User: The target is the UPF0235 protein GQS_01780 from Thermococcus, with this sequence: MSAKFLKETKDGTLLLVYVQPKAKKNEIEGIDEWRGRLKVKIKAPPVEGKANKELVKFLSKLLGAEVELVRGETSREKDLLVRGLRVEEVKEKLEGTLLRT

The starting design is a helical minibinder of 82 residues: SNSLVNRLAQRFLRERETSTNDDALMERLYEQYAEGMSADELERQVQAAMRENAGNPDALDFLRFLQMKVDQQRAARAAGGQ

In silico complex, binder last:
Amino acid sequence: MSAKFLKETKDGTLLLVYVQPKAKKNEIEGIDEWRGRLKVKIKAPPVEGKANKELVKFLSKLLGAEVELVRGETSREKDLLVRGLRVEEVKEKLEGTLLRT
Amino acid sequence: SNSLVNRLAQRFLRERETSTNDDALMERLYEQYAEGMSADELERQVQAAMRENAGNPDALDFLRFLQMKVDQQRAARAAGGQ
């Protein structure tokens, strides 16, 4: 499995996502190969930063780490810093979630 | 700019606001309006629209989708022995 959606940084792991808002529930849909991003569905409207807050909360709980939006505040393409986890740790946590579907 | 592809990018951005599946919307717009274009004409319009939309990552996402369709059209033609 290619992990083009994960990049090493000094502060942790940069996680590249594409966000589909207005979903029925928060979930990892899968890897979007042509975008090189993790596709994430978020139960929130795409207005007034609500999807961003829900996304950060969802990923922080899922990964067990502090998550910060670093790029794409007004875009469906978002880059998030997962603090204190290496790429391998993030990958392991996501594989556990993807295997349960 | 008034090119078909630039108008489609703007239409995607508007319709996306009520979409529950952005990728299905992209596919539908391609099938309805762009699939009949030659790969060369489509690419020419895509590249011009990318320059016009360089500061808009969501428009560029749609335009990269169309470029992927151009690449698929060319690969299919080459495989068909034309």

What does the site on the target look like?

Reply: It combines strand residues Y18, Q20, P21, D32, K39 and E77, helix residues W34 and R35, and loop residues K22, P46, T74, S75 and R76. Much of this surface is polar or charged, with Y18 and W34 offering aromatic rings.

All structures here are predicted, and each effect comes from comparing computed interfaces rather than from measurement. Each variant is judged against the reference, the best design up to that point.

User: Is the D61->H variant expected to keep, gain or lose binding to the target?

Reply: It is likely to lose binding. D61, in the binder's fourth helix, forms a salt bridge with target R35 while lying against the like-charged E77. Histidine hydrogen-bonds to both and reaches target Y18, and binder R16 gains a backbone hydrogen bond to target R76. However, R35 loses its salt bridges to both position 61 and binder D23. The larger ring may unsettle this polar cluster.

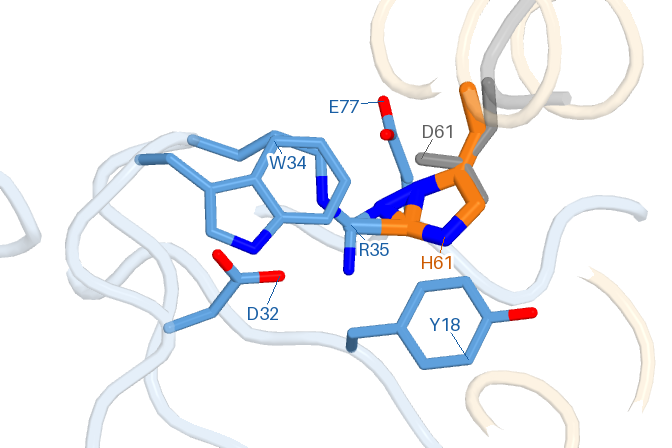
D61->H near target Y18, D32, W34, R35 and E77, with the old side chain gray, the new one orange and target residues blue. Each close-up shows one of several predicted models, with close polar atoms joined by dashes; the text follows the consensus of the predictions, so the two can differ.

User: Classify D61->E as affinity-enhancing, affinity-reducing or neutral.

Reply: Strongly affinity-reducing, by prediction. Glutamate retains the charge that pairs with target R35, yet the binder no longer settles into a reliable placement. Since the side chain grows by just one methylene, length seems to matter greatly here.

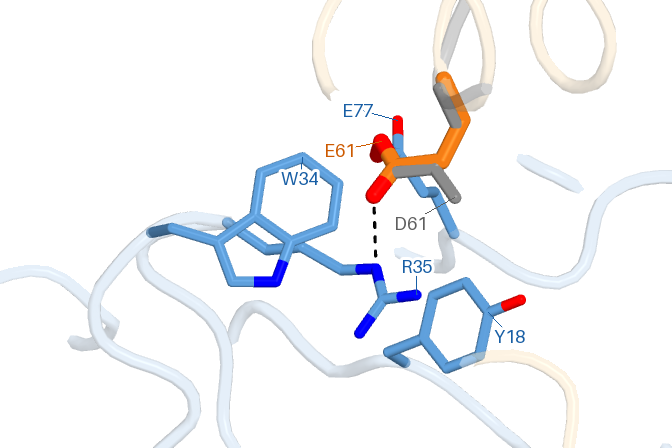
D61->E beside target Y18, W34, R35 and E77.

User: What's the verdict on R16->D?

Reply: Unfavourable, with much weaker predicted binding. R16, in the binder's first helix, rests against target R76 despite their shared positive charge. An acid might look like a natural partner, but the modelled complex becomes uncertain. One inference is that arginine's long aliphatic stem supplies packing that the short aspartate cannot.

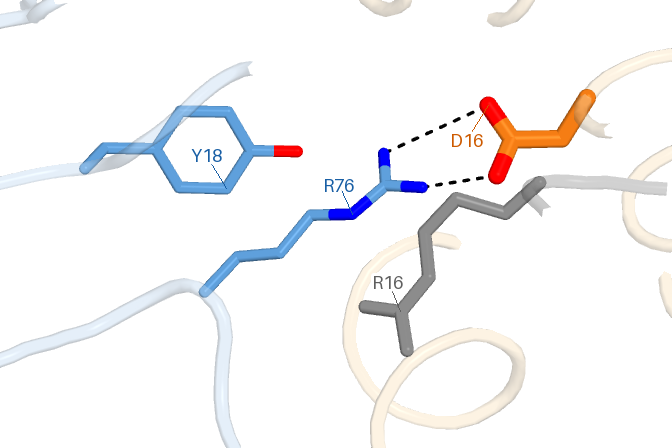
R16->D with target Y18 and R76.

User: Should D61->F keep, gain or lose binding?

Reply: It is likely to lose a great deal. Phenylalanine removes the salt bridge to target R35 and puts a bulky ring, unable to form ordinary hydrogen bonds, beside R35 and E77. That mismatch is a plausible cause, though the new contacts cannot be read with confidence.

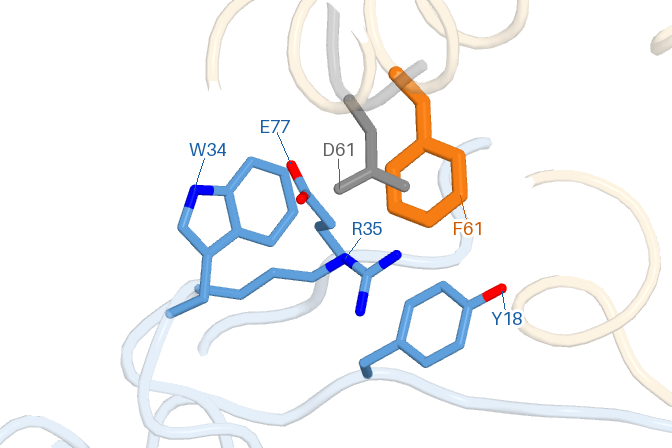
D61->F among target Y18, W34, R35 and E77.

User: How would you classify the effect of D22->F on affinity?

Reply: It is predicted to be sharply affinity-reducing. D22, in the binder's second helix, hydrogen-bonds to target Y18 and Q20, lies against Y18 and forms a salt bridge with R76. It also has a backbone hydrogen bond to Q20. A phenyl ring cannot reproduce the carboxylate's polar links, which probably explains why no dependable arrangement emerges.

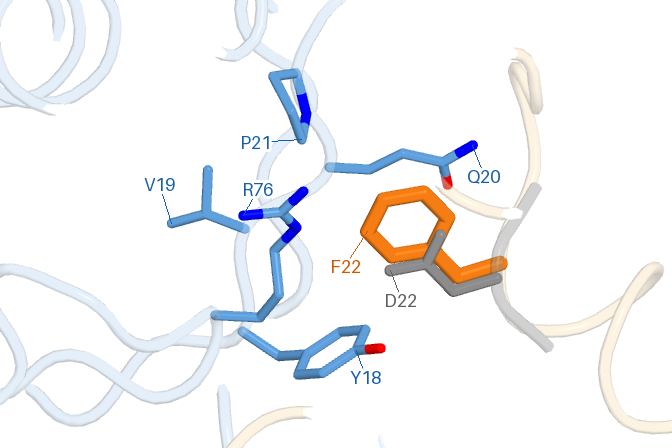
D22->F with target Y18, V19, Q20, P21 and R76.

User: What's the verdict on D58->Q?

Reply: Unfavourable: computed binding is far weaker. D58, in the binder's fourth helix, sits against a target loop, hydrogen-bonding to S75 and to the backbone of R76. Glutamine can form hydrogen bonds too, but it is longer and neutral, and the docking becomes doubtful. The loop appears to suit a short carboxylate.

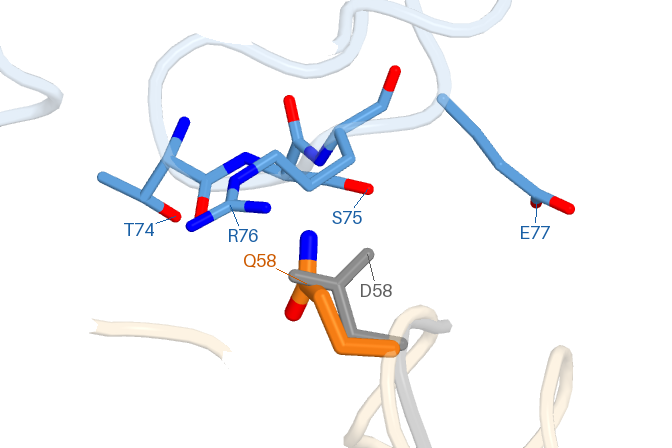
D58->Q laid onto the reference pose, beside target T74, S75, R76 and E77.

User: Is R64->Y expected to keep, gain or lose binding?

Reply: Likely to lose it. R64, also in the binder's fourth helix, forms a salt bridge with target E77, whereas tyrosine only grazes target W34. Binder D61 stops packing against E77 as well. Binder M26 now meets W34 and R16 adds a backbone hydrogen bond to target R76, but these apparently fail to repay the lost charge pair.

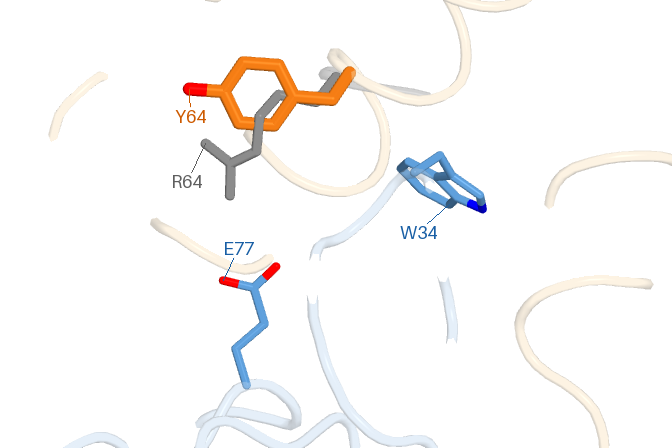
R64->Y near target W34 and E77.

User: Is D58->I affinity-enhancing, affinity-reducing or neutral?

Reply: Heavily affinity-reducing in the prediction, with no trustworthy bound geometry. Isoleucine's branched hydrocarbon cannot accept the hydrogen bonds that aspartate receives from target S75 and the R76 backbone. This suggests that nonpolar contact is a poor substitute at this loop.

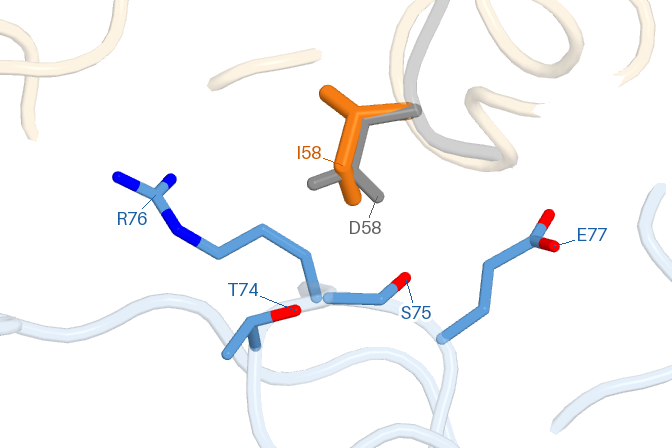
D58->I laid onto the reference pose, with target T74, S75, R76 and E77.

User: What's the verdict on N21->D?

Reply: Favourable: predicted binding improves greatly, and this variant becomes the reference. N21, in the loop before the binder's second helix, only brushes target Q20. Aspartate brushes both Q20 and K39, while binder M26 comes to rest on target W34. A negative charge near K39 may help, as may the methionine's packing, but no new salt bridge appears, and such modest changes do not fully explain so large a gain.

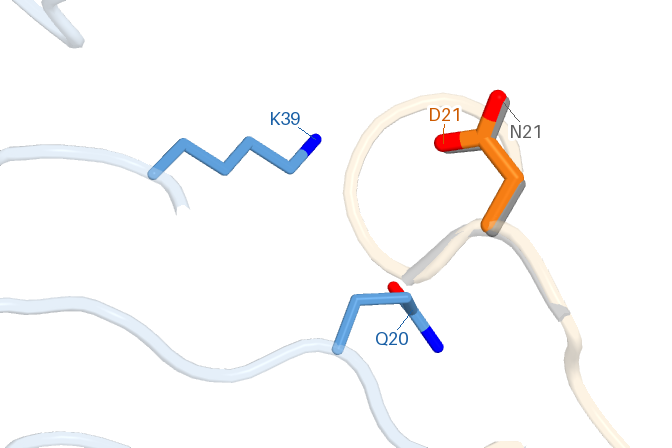
N21->D beside target Q20 and K39.

User: With D21 in place, does D22->F keep, gain or lose binding?

Reply: It is likely to lose binding by a wide margin. In this reference, binder D22 lies against and hydrogen-bonds to target Y18 and Q20, and still pairs with R76. Phenylalanine again leaves the complex unresolved, so the neighbouring acid seems unable to take over that role.

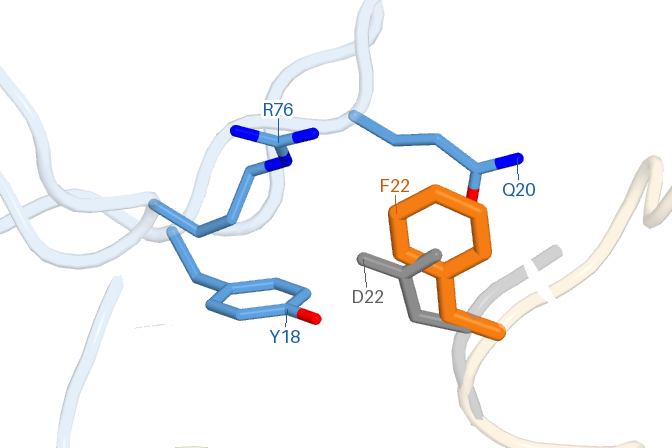
D22->F with target Y18, Q20 and R76.

User: Classify R16->M by its effect on affinity.

Reply: Affinity-enhancing, as computed, so M16 joins D21 in the reference. Methionine preserves the packing against target R76, and the position gains a backbone hydrogen bond to it. Binder P57 also settles against target S75. A long, flexible, neutral side chain probably keeps the useful part of arginine while shedding the repulsion between positive charges.

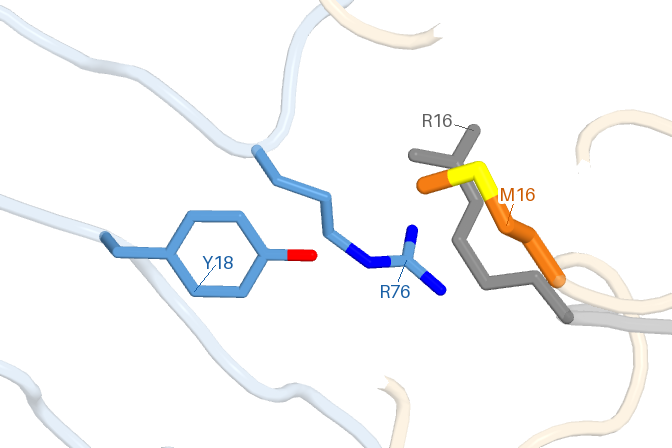
R16->M near target Y18 and R76.

User: What's the verdict on T20->V?

Reply: Neutral. Predicted binding is about the same, and T20 stays. This binder loop residue skims target Q20, P21 and K22, and the similarly shaped valine skims Q20 and K22. Binder D61 loses the packing against target Y18 that it has in the current reference, at no evident cost. The threonine hydroxyl seems dispensable.

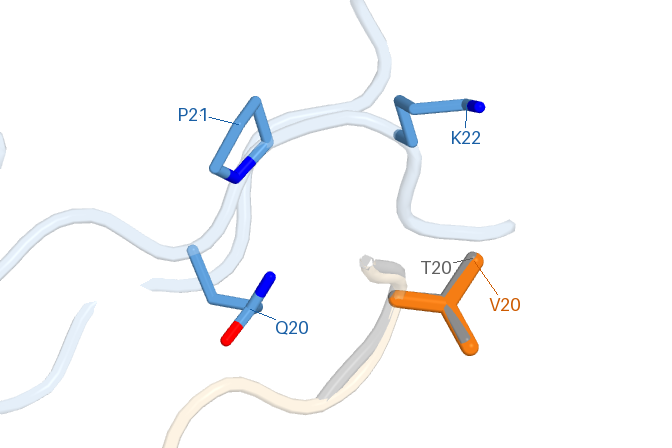
T20->V beside target Q20, P21 and K22.

User: Would T18->N keep, gain or lose binding?

Reply: Likely to keep it, leaving the reference as it is. Position 18, at the end of the binder's first helix, makes only glancing contact with target K22 as either residue, so there is probably little to disturb.

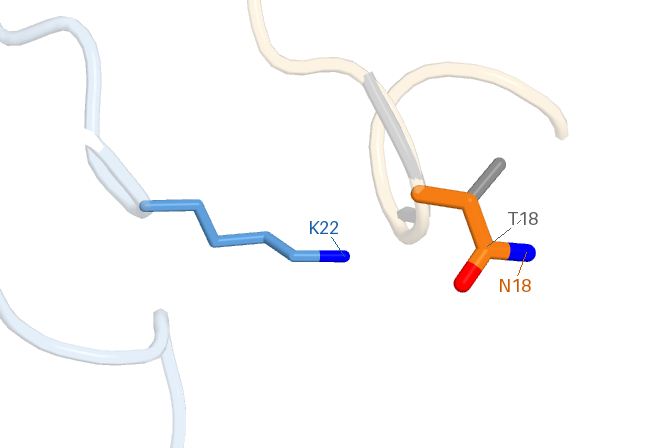
T18->N next to target K22.

User: Does D61->N count as affinity-enhancing, affinity-reducing or neutral?

Reply: Neutral in the prediction, so the binder retains D61. Asparagine trades the salt bridge with target R35 for hydrogen bonds to R35 and E77, packs against both, and removes the like-charge pairing with E77. Given the losses with histidine, glutamate and phenylalanine, a compact polar shape appears more important here than charge.

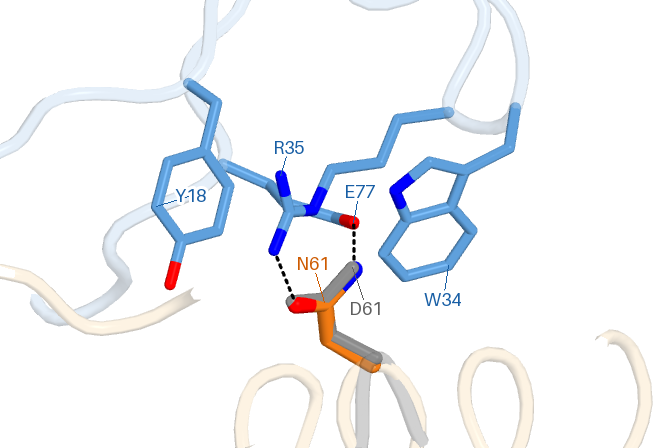
D61->N among target Y18, W34, R35 and E77.

User: What's the verdict on D22->Q?

Reply: Unfavourable, with far weaker binding expected and no well-defined complex. Glutamine is polar, but it lacks the charge for the salt bridge with target R76. Its extra length may also misalign the hydrogen bonds to target Y18 and Q20.

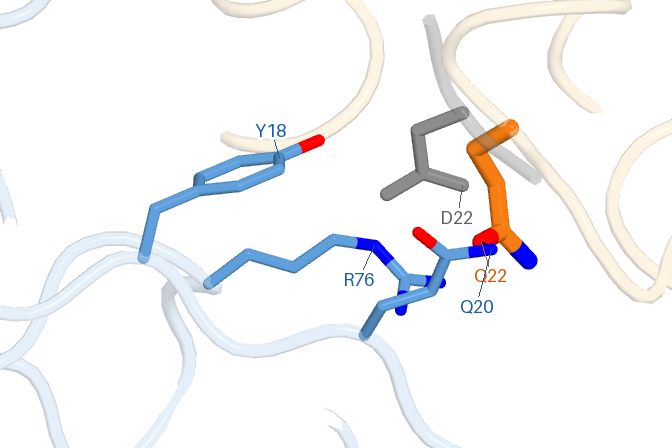
D22->Q near target Y18, Q20 and R76.

User: Is S19->T expected to keep, gain or lose binding?

Reply: Likely to keep it, and S19 remains in the reference. This binder loop serine has a backbone hydrogen bond to target Q20, while threonine only lightly touches Q20 and K22. Binder T18 picks up a backbone hydrogen bond to K22, which may balance the exchange.

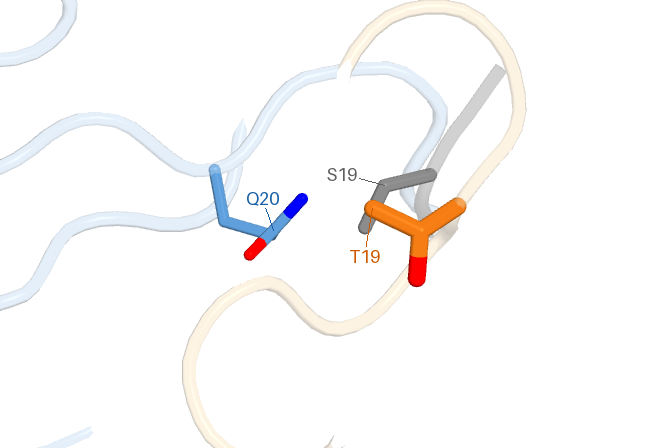
S19->T beside target Q20.

User: How does M16->Y classify for affinity?

Reply: As affinity-reducing, by prediction, so M16 stays. Tyrosine maintains the packing and backbone hydrogen bond with target R76, and binder D58 gains packing there too, but binder M26 loses its contact with target W34. The rigid ring may shift how the binder sits, since the local contacts alone do not explain the decline.

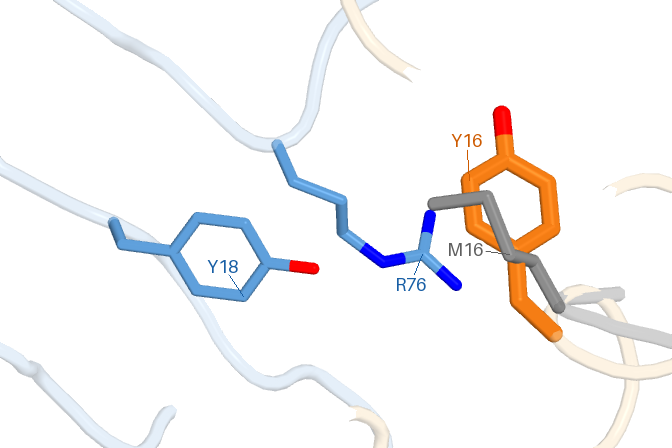
M16->Y with target Y18 and R76.

User: What's the verdict on F12->E?

Reply: Neutral. Modelled binding is essentially unchanged, and the replacement is not carried forward. F12, in the binder's first helix, scarcely reaches target Y18, and glutamate makes no consistent target contact. Tolerance of such different chemistry suggests that the position contributes little to the interface.

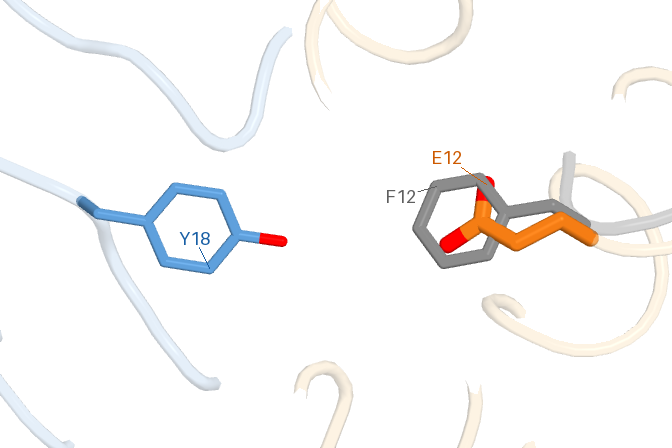
F12->E near target Y18.

User: Should D22->N keep, gain or lose binding?

Reply: It is likely to lose binding severely, with the binder's placement left uncertain. Asparagine nearly matches aspartate in size, but it gives up the charge that pairs with target R76 and swaps an acceptor oxygen for a donor group beside target Y18 and Q20. The same replacement is tolerated at binder position 61, so position 22 seems to need the carboxylate itself.

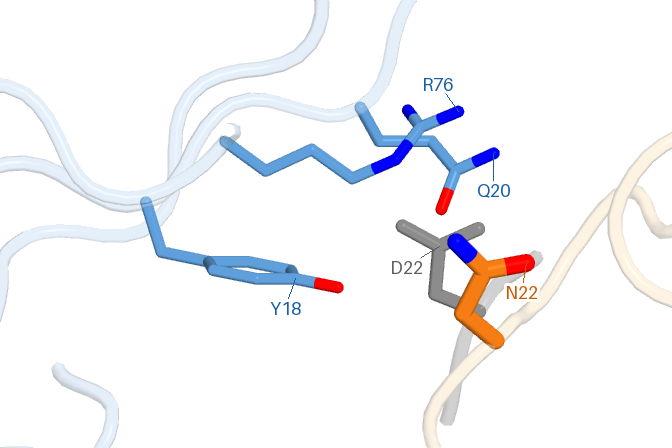
D22->N beside target Y18, Q20 and R76.

User: Which design comes out best overall?

Reply: The N21->D/R16->M variant, which is predicted to bind far better than the start and has a confidently modelled interface. Its sequence is: SNSLVNRLAQRFLREMETSTDDDALMERLYEQYAEGMSADELERQVQAAMRENAGNPDALDFLRFLQMKVDQQRAARAAGGQ

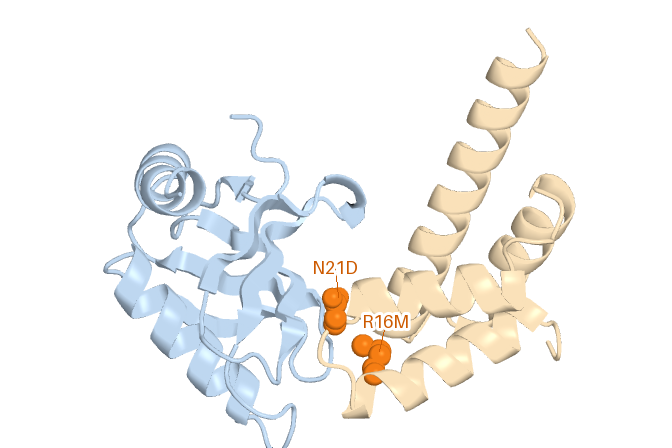
The whole complex, with the target pale blue, the binder pale orange and the side chains of N21->D/R16->M as orange spheres.

User: What does this target want from a binder?

Reply: The predictions favour short, precisely placed acids. Binder D22 links target Y18, Q20 and R76, and binder D58 holds the loop at S75 and R76. They also favour aspartate at binder position 21, near target K39, and a flexible, neutral methionine at 16 against R76. Binder position 61 suits a compact polar residue, aspartate or asparagine, beside target R35 and E77, while 64 does better with arginine paired to E77 than with tyrosine.

In the modelled complex, binder D23 forms salt bridges with target R35 and K39, and binder M26, F65 and M68 gather around W34, although no variant tests those side chains directly. Binder positions 12, 18, 19 and 20 each tolerate the one replacement examined.

The predictions argue against neutralising or enlarging the binder's aspartates at 22 and 58, adding length or a ring at 61, giving up the salt bridge at 64, or placing aspartate or tyrosine at 16.